User: The target is a putative zinc ribbon domain-containing protein from Zixibacteria: MPTSICKACARLMKEKEDFPRGNFDSDYCASCVDHKGNLKPRDIIRVNMIRYRVNNTGVSEEEAAEIVDNLMRSLPAWNKPKTPTT

The starting antibody Fv has a heavy chain (HC) and a light chain (LC), each numbered sequentially: VH: QVQLQESGGGLVQPRGSLKLSCAASGFTFSKHHMNWVRQAPGKGLEWVARILNKNLNYATYYADSVRDRFTISRDDSQSMLYLQMNNLKTEDTGIYYCVREIYEFTLGYWGQGTTLTVSS VL: DIQLTQSPSSLAVSAGEKVTMNCKSSQNLLSEDLAIILLAWYRQKPGQSPKLLIYWGSNRFSGVPDRFTGSGSGTDFTLTISSVQAEDLAVYYCKQGRDYYTFGGGTKLEIK

Computed backbone of the complex, before any changes:
């Protein structure tokens, strides 16, 4: 099984279930794409990431939001290069 | 302002018992994991015990050196953290810090400490 | 058990110099599920409680001056102070958070 990091939420994709529809070439994990394989809206992914951390590590929602916002700023799906140099 | 104030330290003979307290203010106590960390005179830091928040059912964890002798507990209604220490040994001597965990697995806010001396 | 080895055990430098200190872990400190490095750095000035400097390997805690930089990954970590000041006289500890909590033995920084 290939191992990959989701470019939208940083989740490690190492099990078959982590890859959308069994696509081991996917840049995104199964929870970050909809049933058609399209990347979900940023706000939906953000809420899911916050919920996951609150439930699994017990951090407050406020701390989880700060953590998630900082993480998402650095991820390829959300960290787009600005306009080309003139 | 986050404030943590430890109390209850003192001089105890070996095999004695003592209970430490930590009064917390300036944050919602029940939402945070809490820890005790100690420091022997002239030595480094040693984590002692952790108690999780209400959301994770107050689960407790202990360093091997204190397991079965120390009990961490909390009272969220009074914003208090406790450490019951039994069968004390001279190596338990040190400053005991109350620590609020922040983010994930980070010992963020520290009290000023209370000193325990175990001496025969 | 995860052991942390800090080096050097002590050093003395002049104000304004760059300081680098190291922390080596017996195990990888990456949390794959959370995508964070479970390594933090603390400063303890004489007679004071420890203060958090760096969390998750490289994130500065609120209020920490940007002369403090945490770096490294896997098992090898570095705290750098780009221009040491007199108030940086302290012992510096690394701490792992992957398996309970363990601190390194500390690096004592003295200012000449």
């Amino acid at each position: 099984m290939p191992t990959s990091i989701c470019k939208a939420c940083a989740r490690l994709m190492k099990e078959k279930e982590d890859f959308p529809r069994g696509n081991f070439d996917s840049d995104y994990c199964a929870s970050c794409v909809d049933h058609k394989g399209n990347l979900k809206p940023r706000d939906i992914i953000r809420v899911n990431m916050i919920r996951y951390r609150v439930n699994n590590t017990g951090v407050s929602e406020e701390e989880a939001a700060e953590i998630v916002d900082n993480l998402m700023r650095s991820l390829p799906a959300w960290n787009k290069p600005k306009t080309p140099t003139t | 302002q986050v404030q943590l104030q430890e109390s209850g330290g003192g001089l105890v003979q070996p095999r004695g018992s003592l209970k430490l307290s930590c009064a917390a203010s300036g944050f919602t106590f029940s939402k945070h994991h809490m820890n005790w960390v100690r420091q022997a005179p002239g030595k480094g830091l040693e984590w002692v015990a952790r108690i999780l928040n209400k959301n994770l059912n107050y689960a407790t964890y202990y360093a091997d050196s204190v397991r079965d002798r120390f009990t961490i507990s909390r009272d969220d209604s009074q914003s208090m953290l406790y450490l019951q220490m039994n069968n004390l040994k001279t190596e338990d001597t040190g400053i005991y810090y109350c620590v609020r965990e922040i983010y994930e697995f980070t010992l963020g806010y520290w009290g000023q400490g209370t000193t325990l001396t175990v001496s025969s | 058990d995860i052991q942390l080895t800090q080096s050097p055990s002590s050093l003395a430098v002049s104000a304004g110099e760059k300081v680098t200190m190291n922390c080596k872990s017996s195990q990888n400190l990456l949390s794959e599920d959370l995508a964070i490095i479970l390594l933090a750095w603390y400063r303890q000035k004489p007679g004071q409680s420890p203060k958090l400097l760096i969390y998750w390997g490289s994130n500065r805690f609120s209020g920490v001056p940007d002369r403090f930089t945490g770096s490294g990954s896997g098992t090898d970590f570095t705290l750098t102070i780009s221009s040491v000041q007199a108030e940086d006289l302290a012992v510096y500890y690394c701490k792992q958070g992957r398996d309970y909590y363990t601190f390194g033995g500390g690096t004592k920084l003295e200012i000449k």

How does it sit?

Reply: It has no reliably predicted position on the target. All structures and binding changes here come from computation, not measurement. Each candidate is compared with the template, the best design so far.

User: LC D33I+I36Y: gain, loss, or wash?

Reply: A predicted loss. These mutations remove a charge and add an aromatic ring in CDR-L1, but neither version docks convincingly, so contacts cannot explain it.

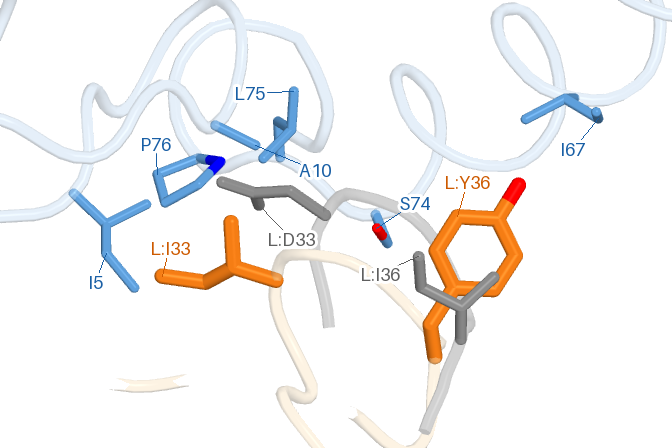
LC D33I+I36Y near target A10, I67 and L75, with old side chains gray, new ones orange and target residues blue. Dashes in these pictures mark polar contacts in a single prediction; only those that persist from model to model count as bonds in the text.

User: With HC Y103E, would the binder hold on more firmly?

Reply: No, less firmly, by prediction. An acid replaces a CDR-H3 ring, and the pose stays unresolved.

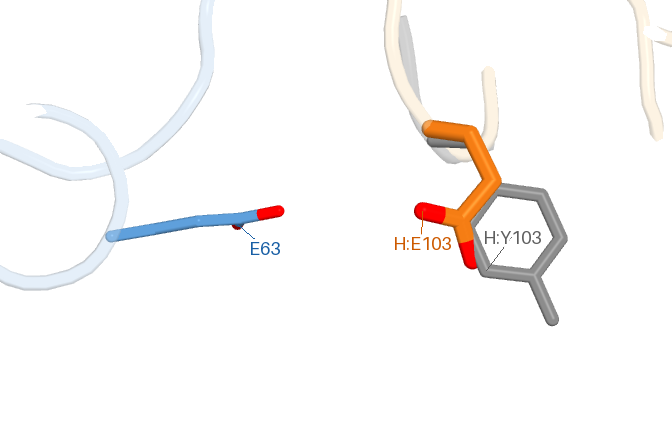
HC Y103E near target E63, with the old binder overlaid on the new pose.

User: Is HC H33Y favourable or unfavourable?

Reply: Unfavourable in the model. The larger CDR-H1 ring brings no dependable pose.

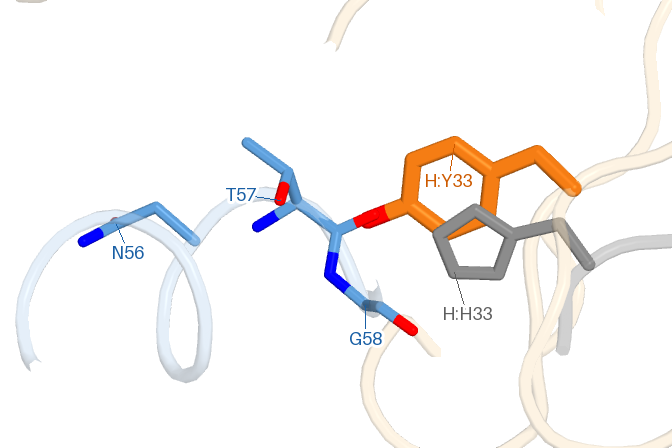
HC H33Y beside target N56, T57 and G58.

User: Quick check on LC L34V: gain or loss?

Reply: A computed loss. This shortens a hydrophobic CDR-L1 side chain, with no trustworthy contacts to show why that matters.

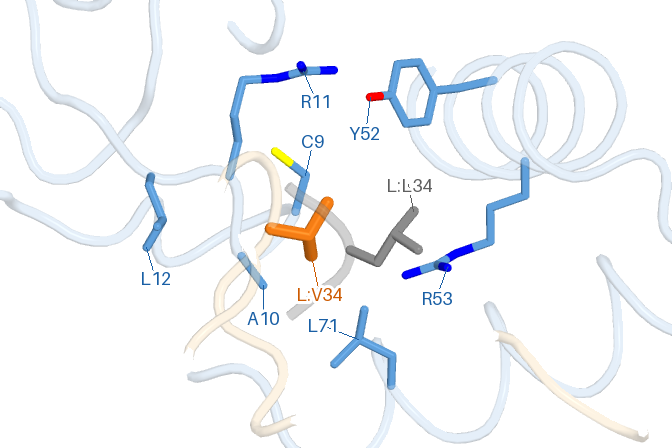
LC L34V near target L12, Y52 and R53.

User: Would HC L56H + LC L34D tighten the hold?

Reply: No, it is predicted to loosen. Leucines in CDR-H2 and CDR-L1 turn polar, and placement remains uncertain.

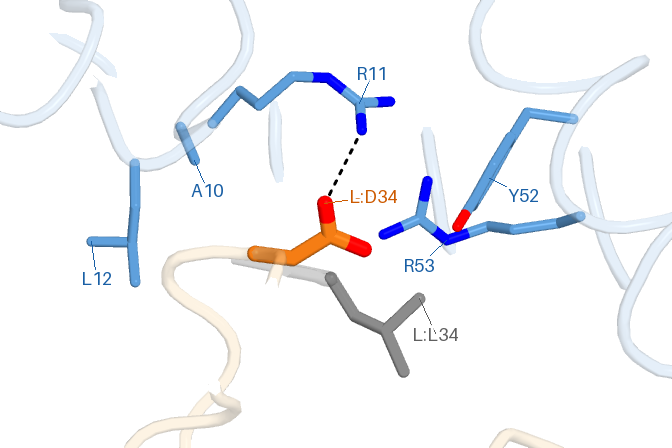
LC L34D near target L12, Y52 and R53, with the old binder overlaid.

User: Is HC K31Y+L56Q+Y103V favourable?

Reply: Unfavourable, as modelled. Every HC binding loop changes, yet no clear interface emerges.

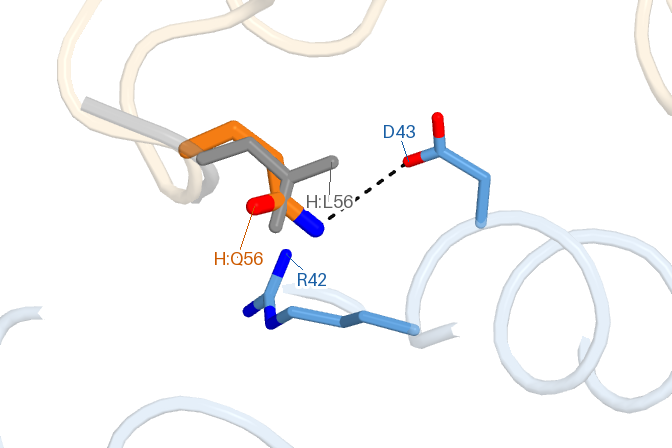
HC L56Q near target R42 and D43, with the old binder overlaid.

User: HC I102R+E104Q + LC D33I: gain, loss, or wash?

Reply: A predicted loss. CDR-H3 and CDR-L1 become more positive without settling on the target. The starting design remains the template.

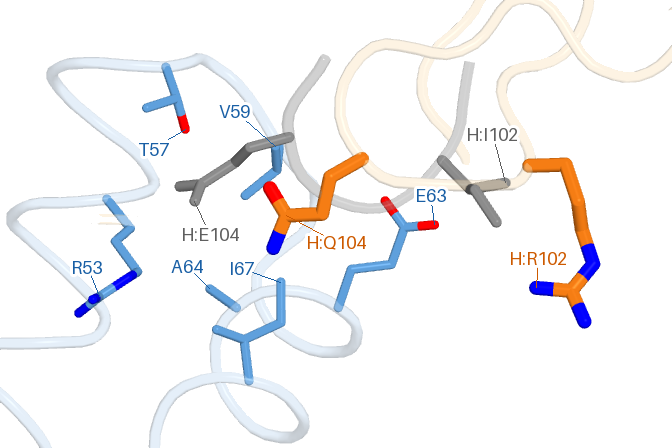
HC I102R+E104Q near target R53, T57 and E63.

User: Would LC W56Q bind more firmly?

Reply: Yes, far more firmly in the prediction, and it becomes the template. A defined pose appears, although the new CDR-L2 glutamine only grazes target I67. The benefit probably comes from removing tryptophan, whose large double ring may obstruct docking.

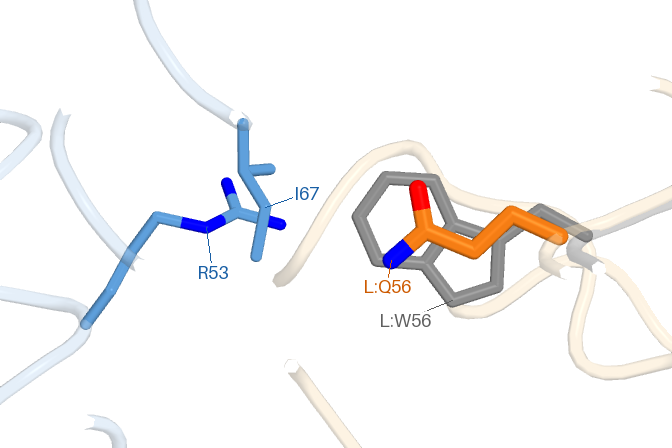
LC W56Q beside target R53 and I67.

User: How would you call LC D33E+Q56W?

Reply: Strongly unfavourable in the model. The template's light contacts, LC D33 with target Y52 and LC Q56 with target I67, vanish along with the reliable pose. The returning tryptophan is the likelier cause, though D33E is not tested alone.

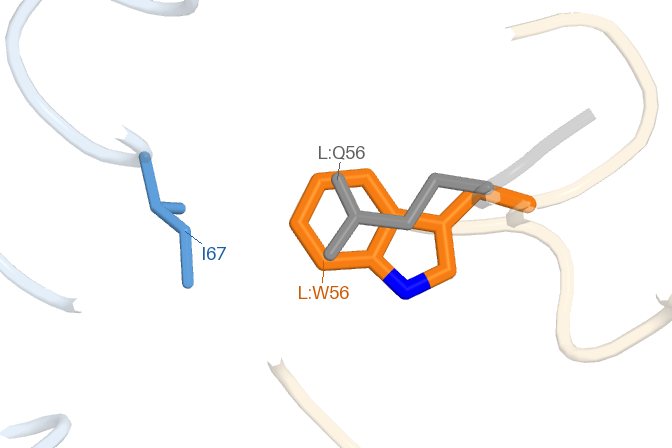
LC Q56W beside target I67.

User: HC L56M + LC E32R+D33A: gain or loss?

Reply: A large predicted loss. In the template, HC L56 rests against target T57 and G58, LC E32 against target L12, and LC D33 brushes target Y52. The candidate has no dependable pose. Making this acidic CDR-L1 stretch positive may be responsible, but the methionine could contribute.

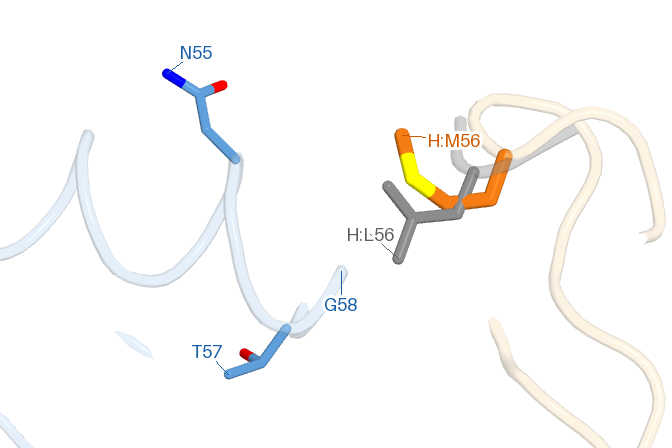
HC L56M near target N55, T57 and G58, overlaid on the template's pose.

User: Would HC Y103R+E104I + LC Q56R grip better?

Reply: No, the computed grip is far weaker. HC Y103 normally lies along target E63, E66 and I67, hydrogen bonding to E63 and E66. Arginine there salt bridges to E66 but leaves I67. Isoleucine at HC 104 contacts target V59 and E63, but gives up glutamate's salt bridge to target R53 and hydrogen bond to target T57.

LC R56 pairs with target E63 and E66, while the pose shifts and HC H33 and N53 lose their backbone bonds to the target's T57–G58 loop. The new charge pairs apparently cannot replace that network.

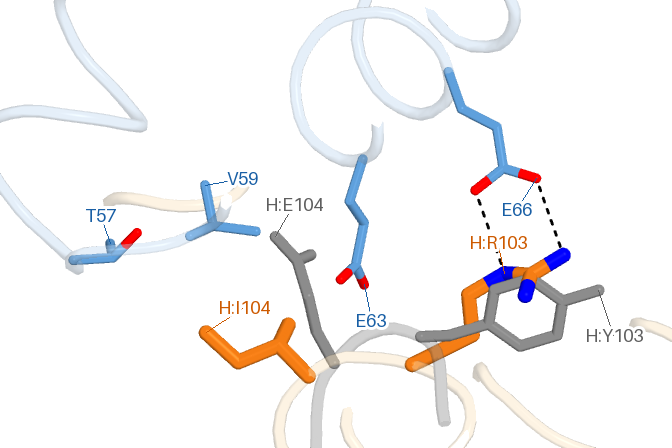
HC Y103R+E104I near target T57, V59, E63 and E66, with the old binder overlaid.

User: Is HC I102K + LC N59E favourable or unfavourable?

Reply: Favourable by prediction, so both mutations enter the template. In CDR-H3, isoleucine only skims target E63, whereas lysine packs against it and forms a salt bridge. In CDR-L2, glutamate turns a faint contact with target N70 into a hydrogen bond. Both suit these polar helix residues, and either could drive the gain.

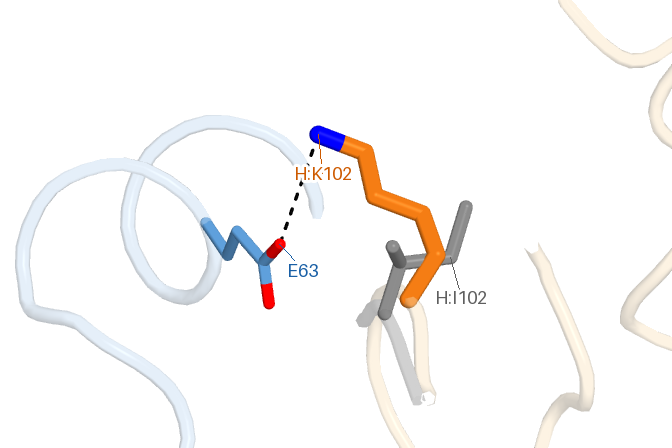
HC I102K beside target E63.

User: HC N55R + LC D33E+Q56F: gain, loss, or wash?

Reply: A modelled gain, and the new template. HC R55 trades asparagine's bond to the target V54 backbone for packing on that residue. The longer LC E33 adds a hydrogen bond to target Y52. LC F56 packs on target I67, which glutamine only grazes, suggesting that a single ring fits where tryptophan does not.

These shared gains seem to outweigh lost contacts of HC F105 with target T57, LC L34 with target Y52, and LC E32 with target K14.

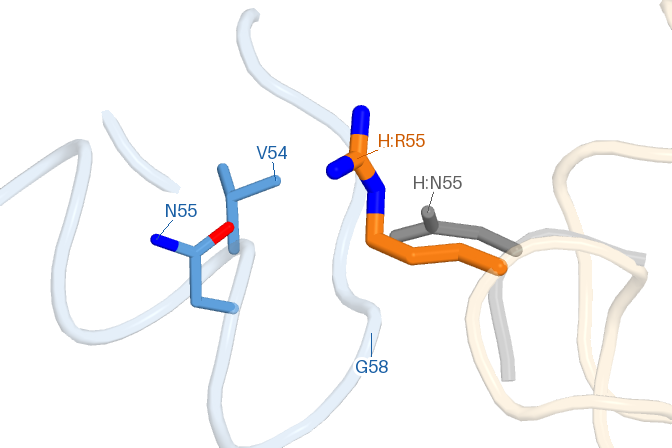
HC N55R near target V54, N55 and G58.

User: With HC H33S + LC Y100G, is the hold firmer?

Reply: Yes, it is predicted firmer, and both carry forward. HC H33 bonds to the target T57 backbone and packs on G58; serine instead bonds to the G58 backbone. HC R50 takes over the T57 bond, HC N53 packs on target G58, and HC R55 bonds to target N55, though LC E59 loses target N70.

The smaller residue may let the target loop nestle closer. LC 100, in CDR-L3, has no stable target contact either way, but an indirect effect is possible.

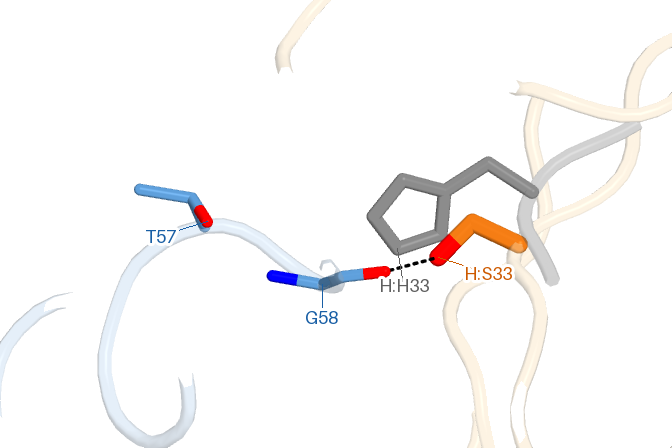
HC H33S beside target T57 and G58.

User: Is HC Y103W + LC E32Y favourable?

Reply: Unfavourable, as computed. Tryptophan still covers target E63, E66 and I67 but loses both of tyrosine's hydrogen bonds. LC Y32 keeps the packing on target L12 but cannot form the salt bridge to K14 that glutamate makes in this template. HC L56 also leaves target T57. Packing alone seems a poor substitute for the polar contacts.

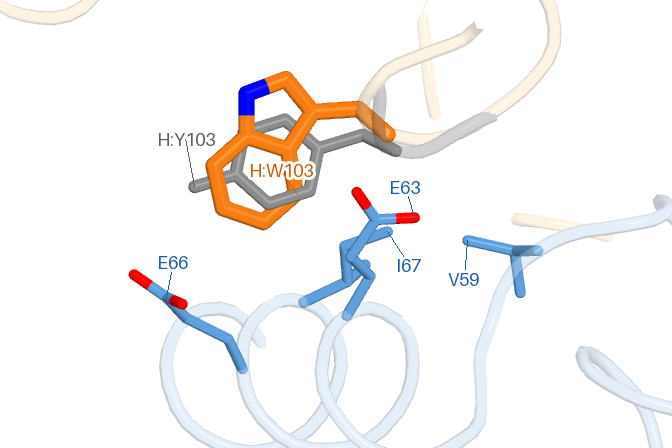
HC Y103W near target V59, E63, E66 and I67.

User: HC E104Y + LC E33R+A35M: gain or loss?

Reply: A large predicted loss, with no reliable pose left. The template's HC E104 bonds to target R53 and T57, and tyrosine may be too bulky there as well as uncharged. Arginine replaces the LC glutamate that bonds to target Y52, and methionine enlarges an alanine just touching target A10 and L71. Their effects cannot be separated.

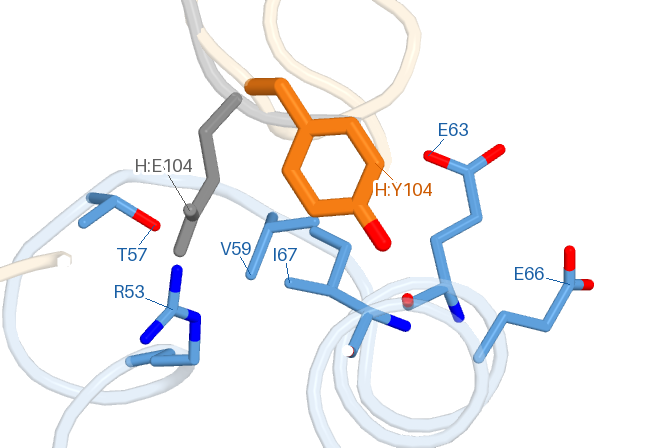
HC E104Y near target R53, T57, V59 and I67, overlaid on the template's pose.

User: Would HC Y103F + LC L34P hold more firmly?

Reply: No, far less firmly in the model. Phenylalanine keeps the packing and the backbone bond to target E63, but lacks the hydroxyl for target E66. Proline loses LC L34's packing on target Y52 and backbone bond to target R53, perhaps by constraining CDR-L1. HC S33 and R50 also release the target's T57–G58 loop, and new HC contacts with target S60, E63 and E66 do not appear to compensate.

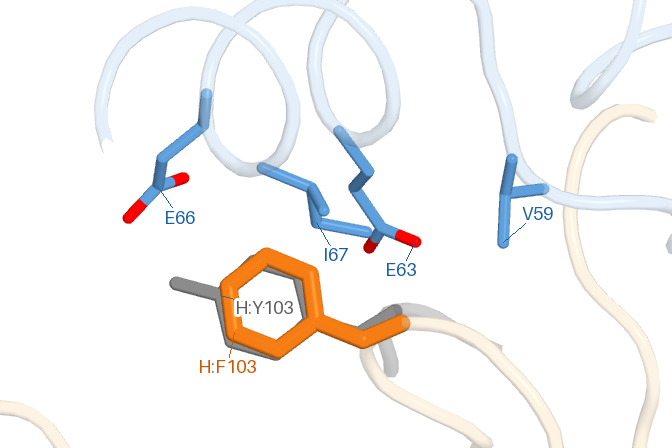
HC Y103F near target V59, E63, E66 and I67.

User: Which design comes out best, and what does this target want?

Reply: The best carries HC H33S+N55R+I102K and LC D33E+W56F+N59E+Y100G. It has a confidently modelled interface and is predicted to bind far better than the start: VH: QVQLQESGGGLVQPRGSLKLSCAASGFTFSKHSMNWVRQAPGKGLEWVARILNKRLNYATYYADSVRDRFTISRDDSQSMLYLQMNNLKTEDTGIYYCVREKYEFTLGYWGQGTTLTVSS VL: DIQLTQSPSSLAVSAGEKVTMNCKSSQNLLSEELAIILLAWYRQKPGQSPKLLIYFGSERFSGVPDRFTGSGSGTDFTLTISSVQAEDLAVYYCKQGRDGYTFGGGTKLEIK

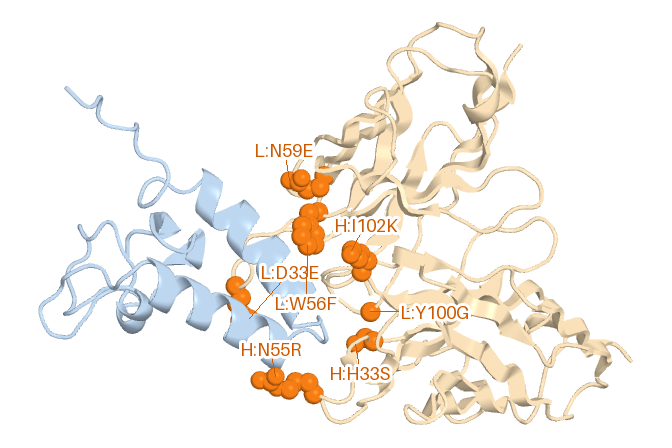
The final complex, with the target pale blue, the binder pale orange and side chains differing from the start as orange spheres.

The predictions favour matching charges patch by patch. HC K31 pairs with target E62, and HC R100 and K102 with target E63, while acidic HC E104 and LC E32 meet target R53 and K14. HC Y103 supplies both a ring for packing and a hydroxyl for target E66.

The target's N55–G58 stretch suits hydrogen bonders at HC S33, R50, N53 and R55, with packing from HC L56 and F105. LC E33 bonds to target Y52, LC L34 packs on Y52 and R53, and LC F56 covers target I67.

The clearest thing to avoid is tryptophan at LC 56. The predictions also disfavour replacing HC Y103, HC E104 or LC L34, and making LC 32 or 33 positive, although much of that evidence comes from combined mutations.